# Design review: a nanobody against an acyl carrier protein

The starting design is a nanobody (VHH) with no reliably predicted position on its target, an acyl carrier protein from Rhizobiaceae. Every structure and outcome here is computed, not measured.

Target sequence: MEISGLPSRDASHQERTPIGNSRAEVAGRVREIIIEQLGVDAALAVDDASIVEDLGADSLELAQIVMMIEDEFDVEIPEEAADAITTVGTAIDFVVASTAKS

Starting design: EVQLVESGGGLVQPGGSLRLSCAASGSVFSDNSMAWYRQAPGKGRELVAGISSRGRTNYADSVKGRFTISRDNAKNTLYLQMNSLRPEDTAVYYCAFYGRDERLGRYVEYWGQGTLVTVSS

Co-folded model of the target and the binder:
């Protein structure tokens, strides 16, 4: 493979999205919370990463992350939904659904 | 320009009590999560207790029933009441403030300088 190893241009950026409501904006803020709380490399916080199993959070750290997300986005995460927040991606999806229209 | 100042640490006998305080200045305290961490010599940082802006709390199993986290948003102050202290609680205790800096548009973590708690006879 020569020097053309550029990543794809999958048009992931939405221009002028509403404040704090686009999935990309939510994802960035959620990843920041998780990365900072767990002290992990940003490259590990991919959508399919399990917060407990892959990123190494214990149950207390996960509960703290959920509370920080609630505060960051001013949302409530009921216990049933919190049980489904097992990966970085599921955390993002719940916030998006709670704060804005998809 | 958030500043966090911990106080209340010191030397205490096993079974004793201490109340740690963390005074926050320079930002809106009521909109952010806060936590107490501790770091014993030669060990990594450990989350001890957290509190949300709505008052929800979480505790490490090792401190449940002995430590109480609380906040007074009117005074911009976070507290940790530590009862029934054990030698294993010896550590530098840090308050942490995690919130969005509106100017930067970024999530920022603020730490105090720490206050030493020594539990020893």
């Amino acid at each position: 493979m020569e020097i053309s190893g550029l990543p794809s241009r999958d048009a992931s950026h939405q221009e002028r999205t509403p404040i704090g409501n686009s999935r990309a904006e939510v994802a960035g803020r959620v990843r920041e919370i998780i990365i900072e709380q767990l002290g992990v490399d940003a490259a590990l916080a991919v959508d399919d990463a399990s917060i407990v199993e892959d990123l190494g959070a214990d149950s207390l750290e996960l509960a703290q992350i959920v509370m920080m997300i609630e505060d960051e986005f001013d949302v409530e995460i009921p216990e049933e939904a919190a049980d489904a927040i097992t990966t970085v991606g599921t955390a993002i999806d719940f916030v998006v659904a709670s704060t804005a229209k998809s | 320009e958030v500043q966090l100042v911990e106080s209340g640490g010191g030397l205490v006998q096993p079974g004793g009590s201490l109340r740690l305080s963390c005074a926050a200045s320079g930002s809106v305290f009521s909109d952010n999560s806060m936590a107490w961490y501790r770091q014993a010599p030669g060990k990594g940082r450990e989350l001890v207790a957290g509190i949300s802006s709505r008052g929800r709390t979480n505790y490490a199993d090792s401190v449940k029933g002995r430590f109480t986290i609380s906040r007074d948003n009117a005074k911009n102050t976070l507290y940790l009441q530590m009862n029934s202290l054990r030698p294993e609680d010896t550590a530098v205790y840090y308050c942490a403030f995690y919130g969005r800096d509106e100017r930067l548009g970024r999530y920022v973590e603020y730490w105090g300088q720490g206050t030493l708690v020594t539990v020893s006879s």

Residues are numbered sequentially along each chain, not by an antibody scheme. All substitutions are in the binder, each made on the parent sequence, the best design so far.

## 1. p.Val108Ala + p.Glu109Met

Of the starting design and this variant, the better predicted binder is the variant, by far. It becomes the parent sequence. The nanobody now has a defined position, with both new CDR3 residues grazing target Glu36. Removing a negative charge beside that glutamate plausibly relieves repulsion, though neither substitution is tested alone.

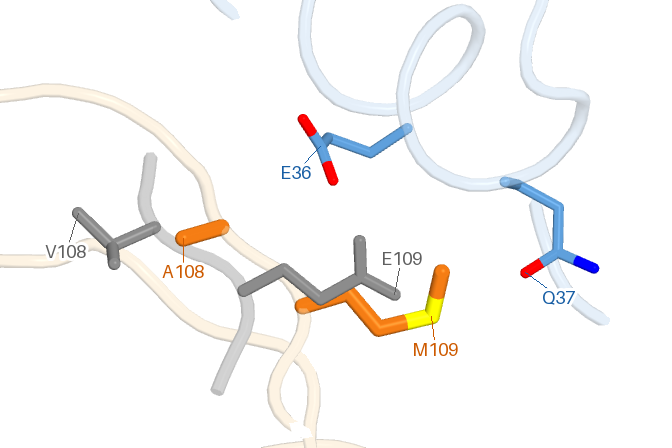
p.Val108Ala + p.Glu109Met near target Glu36 and Gln37, with old side chains gray, new ones orange and target residues blue. Only one of the repeated predictions is pictured each time, with dashes for its possible hydrogen bonds; the text counts only contacts that most of the models share.

## 2. p.Ser52Tyr

With p.Ser52Tyr introduced, predicted affinity falls sharply, and the parent sequence stays. Ser52 in CDR2 rests against target Met67, whereas the variant cannot be placed reliably. The site probably lacks room for an aromatic ring.

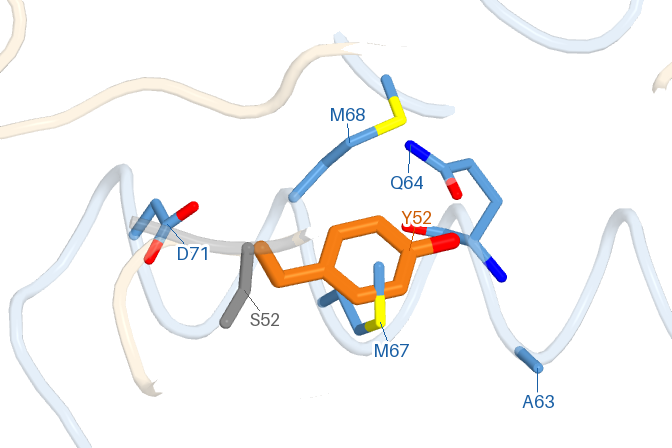
p.Ser52Tyr laid onto the parent's pose, near target Met67, Met68 and Asp71.

## 3. p.Asn58Phe + p.Gly105Tyr

This variant's predicted affinity comes out far behind that of the parent sequence, which is kept. Asn58 in CDR2 lies against target Ala63, and Gly105 in CDR3 brushes target Arg16. With both enlarged, no dependable binding mode emerges. Either ring might crowd the interface, or CDR3 might need glycine's flexibility.

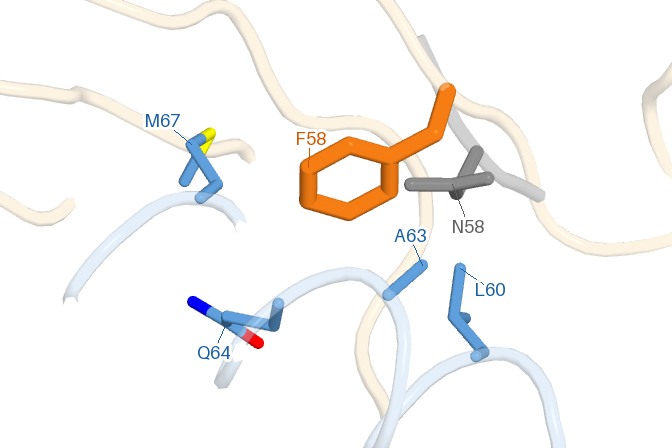
p.Asn58Phe with target Leu60, Ala63, Gln64 and Met67.

## 4. p.Met34Ile + p.Asn58Asp

Of the parent sequence and this variant, the better predicted binder is the parent, which stays. Position 34 in CDR1 still grazes target Gln64, while Asp58 keeps the contact with target Ala63 and adds Leu60. Farther away, binder Tyr98 trades its hydrogen bond to target Gln37 for packing, and binder Arg100 loses its salt bridge to target Glu32. These indirect losses may explain the decline.

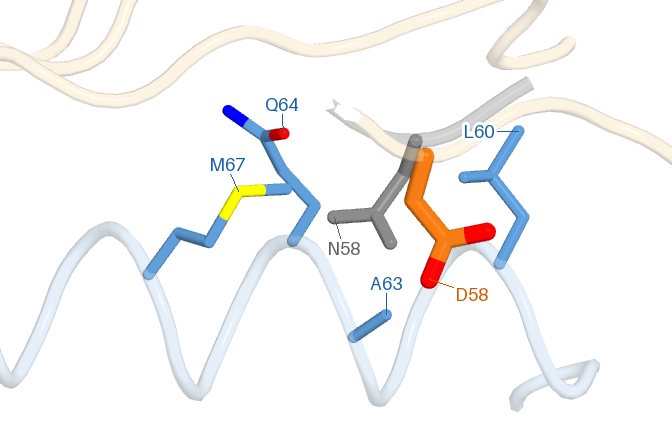
p.Asn58Asp with target Leu60, Ala63, Gln64 and Met67.

## 5. p.Ser52Tyr + p.Ser53Lys

With this CDR2 pair introduced, modelled affinity drops steeply, and neither is kept. In the parent, Ser53 hydrogen-bonds to target Asp71 through both backbone and side chain; the variant has no credible placement. Tyr52 alone already causes a large drop, so the lysine's effect is unknown.

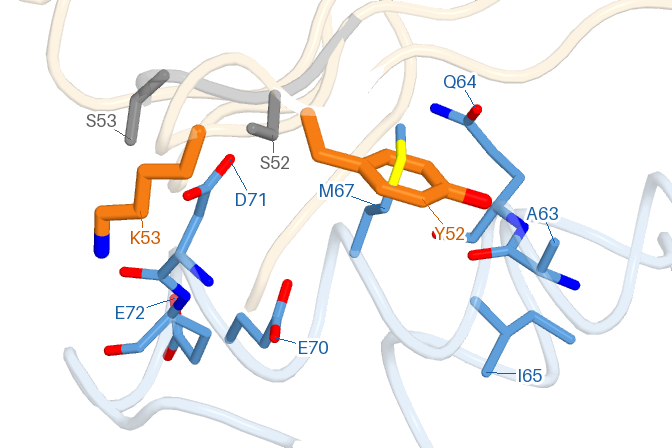
p.Ser52Tyr + p.Ser53Lys laid onto the parent's pose, near target Met67, Glu70 and Asp71.

## 6. p.Met34Val + p.Tyr107His

Set against the parent sequence, this variant comes out behind in predicted affinity and is dropped. Tyr107 in CDR3 spreads across target Glu32, Ile33, Glu36, Met68 and Glu72, whereas the smaller histidine only hydrogen-bonds to Glu72. Val34 still grazes target Gln64. Lost packing is a plausible cause, but binder Tyr98 and Arg100 also rearrange as in variant 4, which likewise replaces Met34.

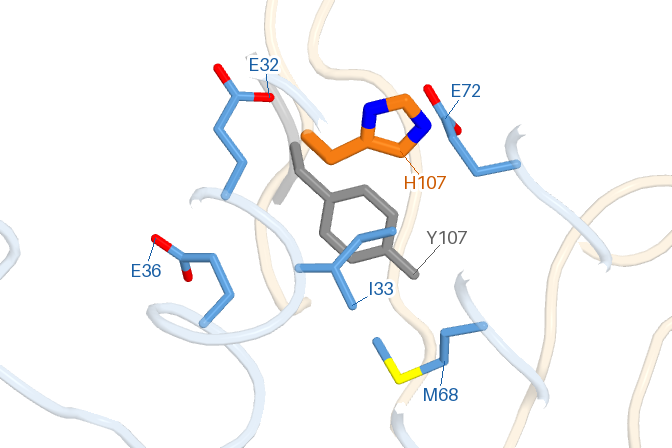
p.Tyr107His with target Glu32, Ile33, Glu36, Met68 and Glu72.

## 7. p.Ser33Thr + p.Leu104Glu

Between the parent sequence and this variant, the better predicted binder is the variant, and both substitutions carry forward. Thr33 in CDR1 keeps serine's hydrogen bonds to target Asp71, adds one to the backbone of target Met67 and packs against target Met68. The pose shifts, and binder Tyr107 loses its backbone bond to target Glu32. Position 104 in CDR3 makes no lasting contact either way, so threonine's extra methyl is the likelier contributor, though unproven.

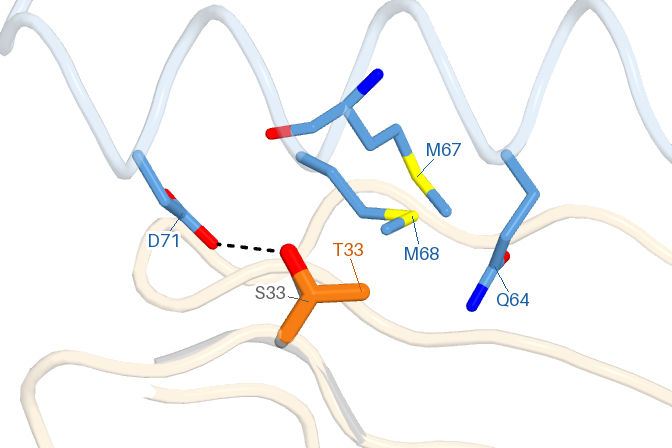
p.Ser33Thr near target Met67, Met68 and Asp71, with the old binder laid onto the new pose.

## 8. p.Gly50Ala + p.Tyr107Ala

With these alanines introduced, predicted affinity falls a long way, and the parent sequence stands. Position 50 in CDR2 still skims target Gln64 and Met67, but Ala107 reduces tyrosine's broad packing to a light touch on target Glu32. The nanobody shifts, and its Thr33, Ser52 and Asn58 lose packing, suggesting that the ring helps seat the whole interface.

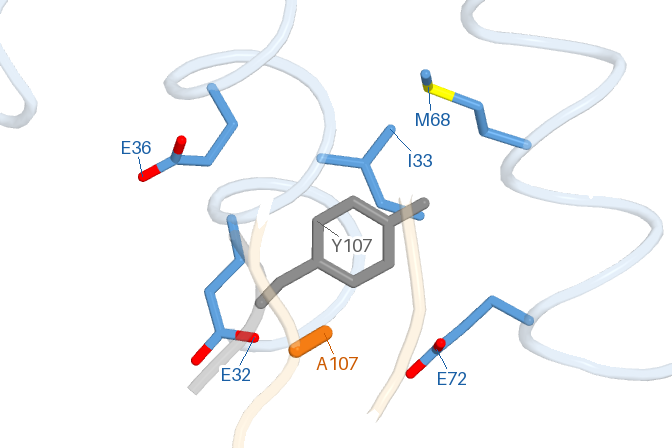
p.Tyr107Ala with target Glu32, Ile33, Glu36 and Met68.

## 9. p.Thr33Leu + p.Tyr107His

This variant's computed affinity comes out far behind the parent sequence's, so it is discarded. Leu33 packs against target Gln64, Met67 and Met68 but forfeits threonine's hydrogen bonds. His107 hydrogen-bonds to target Glu32 and Glu72 while leaving Glu36 and Met68, and the pose shifts. The new polar contacts apparently cannot repay the combined losses.

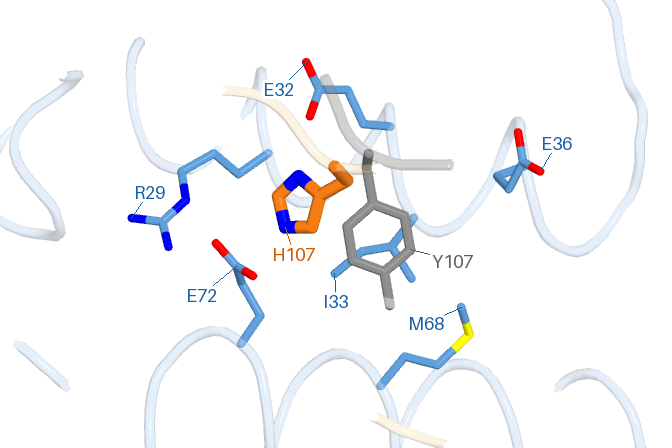
p.Tyr107His with target Glu32, Ile33, Met68 and Glu72.

## 10. p.Thr33Ser + p.Asp101Tyr

Of the parent sequence and this variant, the parent is expected to bind better and is retained. Ser33 holds target Asp71 but loses Met67 and Met68, and the pose shifts. Position 101 in CDR3 has no persistent contact before or after. This again suggests that threonine's methyl matters, without isolating it.

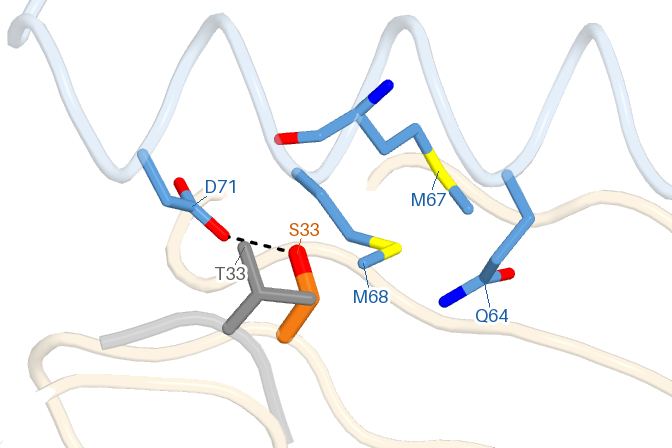
p.Thr33Ser with target Met67, Met68 and Asp71.

## 11. p.Gly26Leu + p.Met109Glu

With this pair introduced, predicted affinity falls heavily, and the parent sequence stays. Glu109 keeps methionine's backbone bond and packing with target Glu36 but brings two negative charges together. Repulsion would fit variant 1 too. Position 26 in CDR1 has no stable target contact, although replacing its glycine could alter the loop.

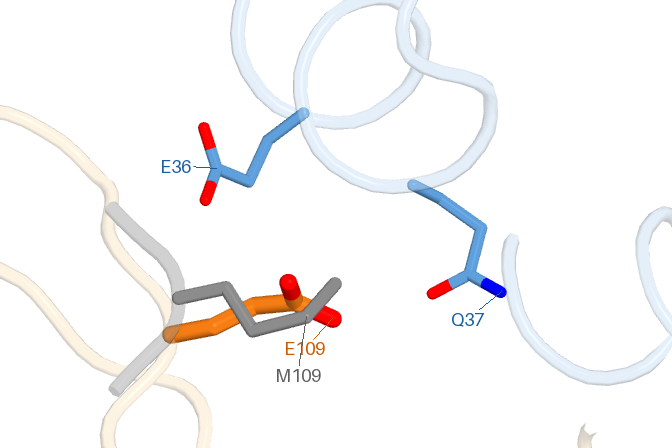
p.Met109Glu with target Glu36 and Gln37.

## 12. p.Phe97Met

Set against the parent sequence, p.Phe97Met comes out ahead in predicted affinity and is carried forward. Neither side chain, at the base of CDR3, consistently touches the target, and binder Thr33 loses its bond to the backbone of target Met67. The contacts do not explain the gain.

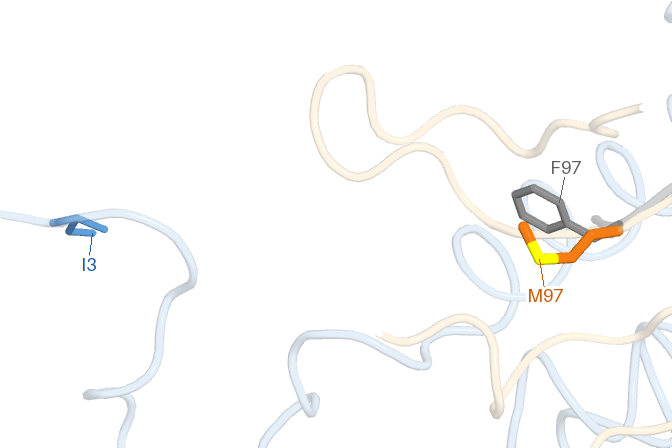
p.Phe97Met with target Ile3.

## 13. p.Asn58Asp

Of the parent sequence and this variant, neither is clearly the better predicted binder, so Asn58 stays. Aspartate keeps the packing against target Leu60 and Ala63 but loses the Met67 contact and the hydrogen bond to target Gln64. Those appear dispensable, which hints that p.Met34Ile is the costlier part of variant 4, albeit on a different parent.

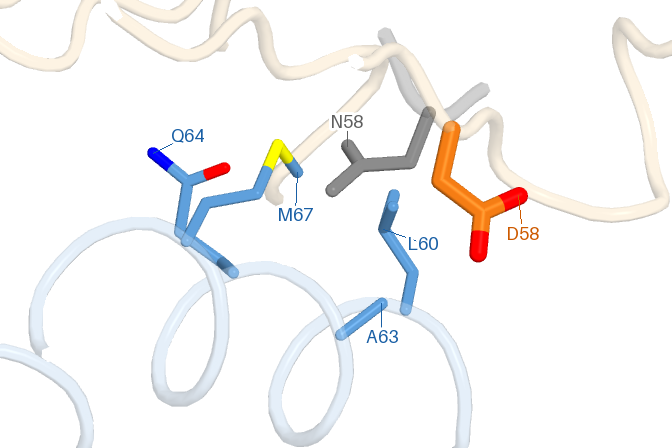
p.Asn58Asp with target Leu60, Ala63, Gln64 and Met67.

## 14. p.Gly50Arg + p.Ser53Thr

With this CDR2 pair introduced, modelled affinity plunges, and neither is kept. In the parent, Gly50 skims target Gln64 and Met67 while Ser53 bonds to target Asp71; the variant finds no reliable position. Arginine probably overfills the space at glycine, though threonine's branch could also interfere.

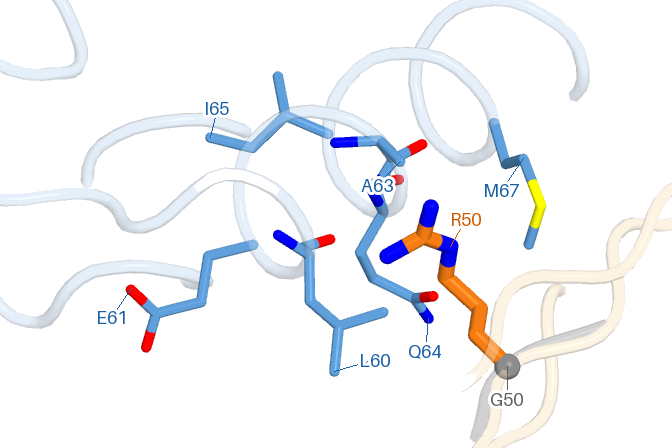
p.Gly50Arg laid onto the parent's pose, near target Leu60, Gln64 and Met67.

## 15. p.Thr33Leu + p.Arg56Lys

This variant's predicted affinity comes out behind that of the parent sequence, which remains. Leu33 still packs against target Met67 and Met68 but no longer bonds to Asp71. Lys56 in CDR2 preserves arginine's packing and salt bridge to target Glu70 but loses its bond to the backbone of target Ile77. Either loss could matter.

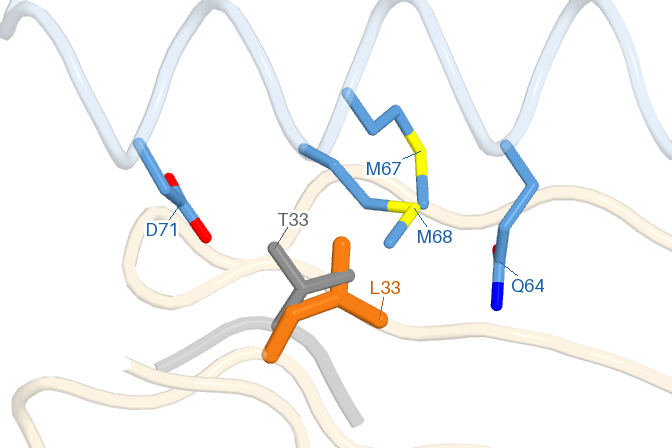
p.Thr33Leu with target Met67, Met68 and Asp71.

## 16. p.Tyr98Thr + p.Arg100Glu

Between the parent sequence and this CDR3 variant, the parent is much the better predicted binder and stays. The shorter Thr98 keeps contact with target Met68 but loses Gln64 and the hydrogen bond to Gln37. Glu100 gives up arginine's salt bridges to target Glu32 and Glu72. Both reduced reach and charge reversal beside an acidic surface plausibly contribute.

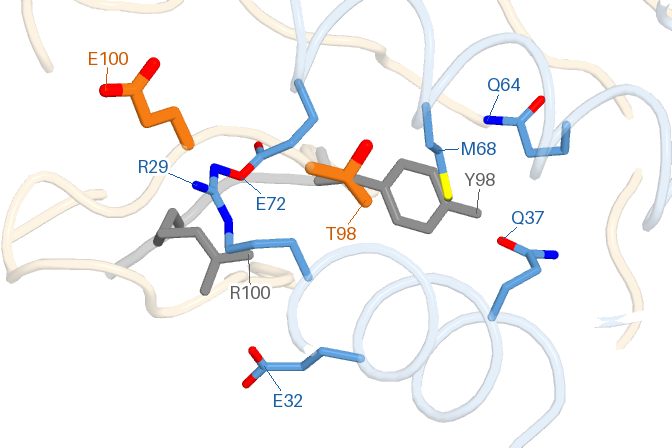
p.Tyr98Thr + p.Arg100Glu with target Glu32, Gln37, Gln64 and Glu72.

## 17. p.Arg54Lys

With p.Arg54Lys introduced, predicted affinity holds about steady, and the parent sequence is kept. In CDR2, lysine retains the salt bridge to target Asp74 but loses arginine's bond to the backbone of target Val75. That bond seems to add little.

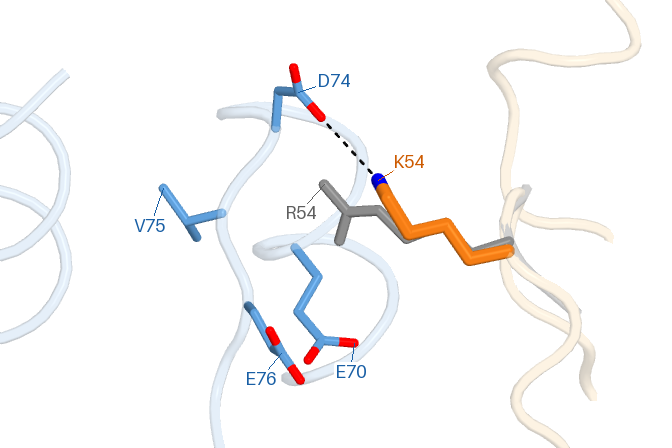
p.Arg54Lys with target Glu70, Asp74, Val75 and Glu76.

## The final design and what the target wants

The best design overall is variant 12, carrying p.Ser33Thr + p.Phe97Met + p.Leu104Glu + p.Val108Ala + p.Glu109Met. It has a confidently modelled interface and is predicted to bind far better than the starting design.

Final sequence: EVQLVESGGGLVQPGGSLRLSCAASGSVFSDNTMAWYRQAPGKGRELVAGISSRGRTNYADSVKGRFTISRDNAKNTLYLQMNSLRPEDTAVYYCAMYGRDEREGRYAMYWGQGTLVTVSS

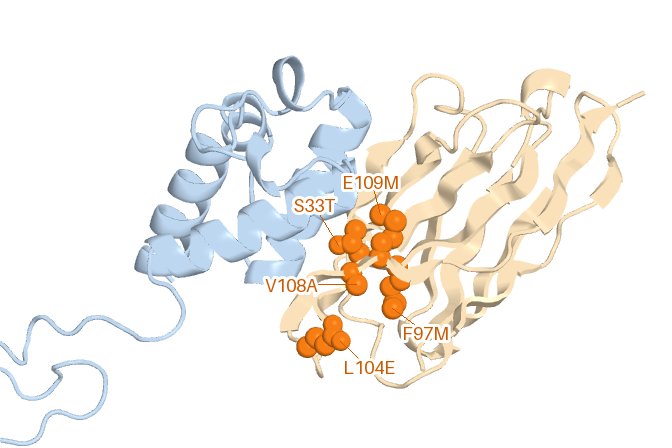
The final complex, with the target pale blue, the binder pale orange and side chains that differ from the start as orange spheres.

The target offers a mostly helical site, with hydrophobic Ile33, Leu60, Met67 and Met68 among many acidic residues. On the binder, the predictions favor tyrosines at 98 and 107 to cover it, positive charges at 54, 56 and 100 to pair with the acids, and an uncharged residue such as methionine at 109. They also favor small hydroxyl side chains: Thr33 and Ser53 bonding to target Asp71, and Ser52 against target Met67. Many of these preferences rest on paired substitutions.

Binder position 54 accepts lysine, 58 accepts aspartate, and Met97 is favored for reasons the contacts leave open. In the framework, Tyr37 bonds to target Gln37 and Leu47 meets target Leu60 and Gln64; neither is varied.

The predictions argue against bulk at binder position 52 and, less certainly, at 50 and 58. They also disfavor variants with acids at 100 or 109, leucine at 33, smaller residues at 98 or 107, or a β-branched replacement for Met34.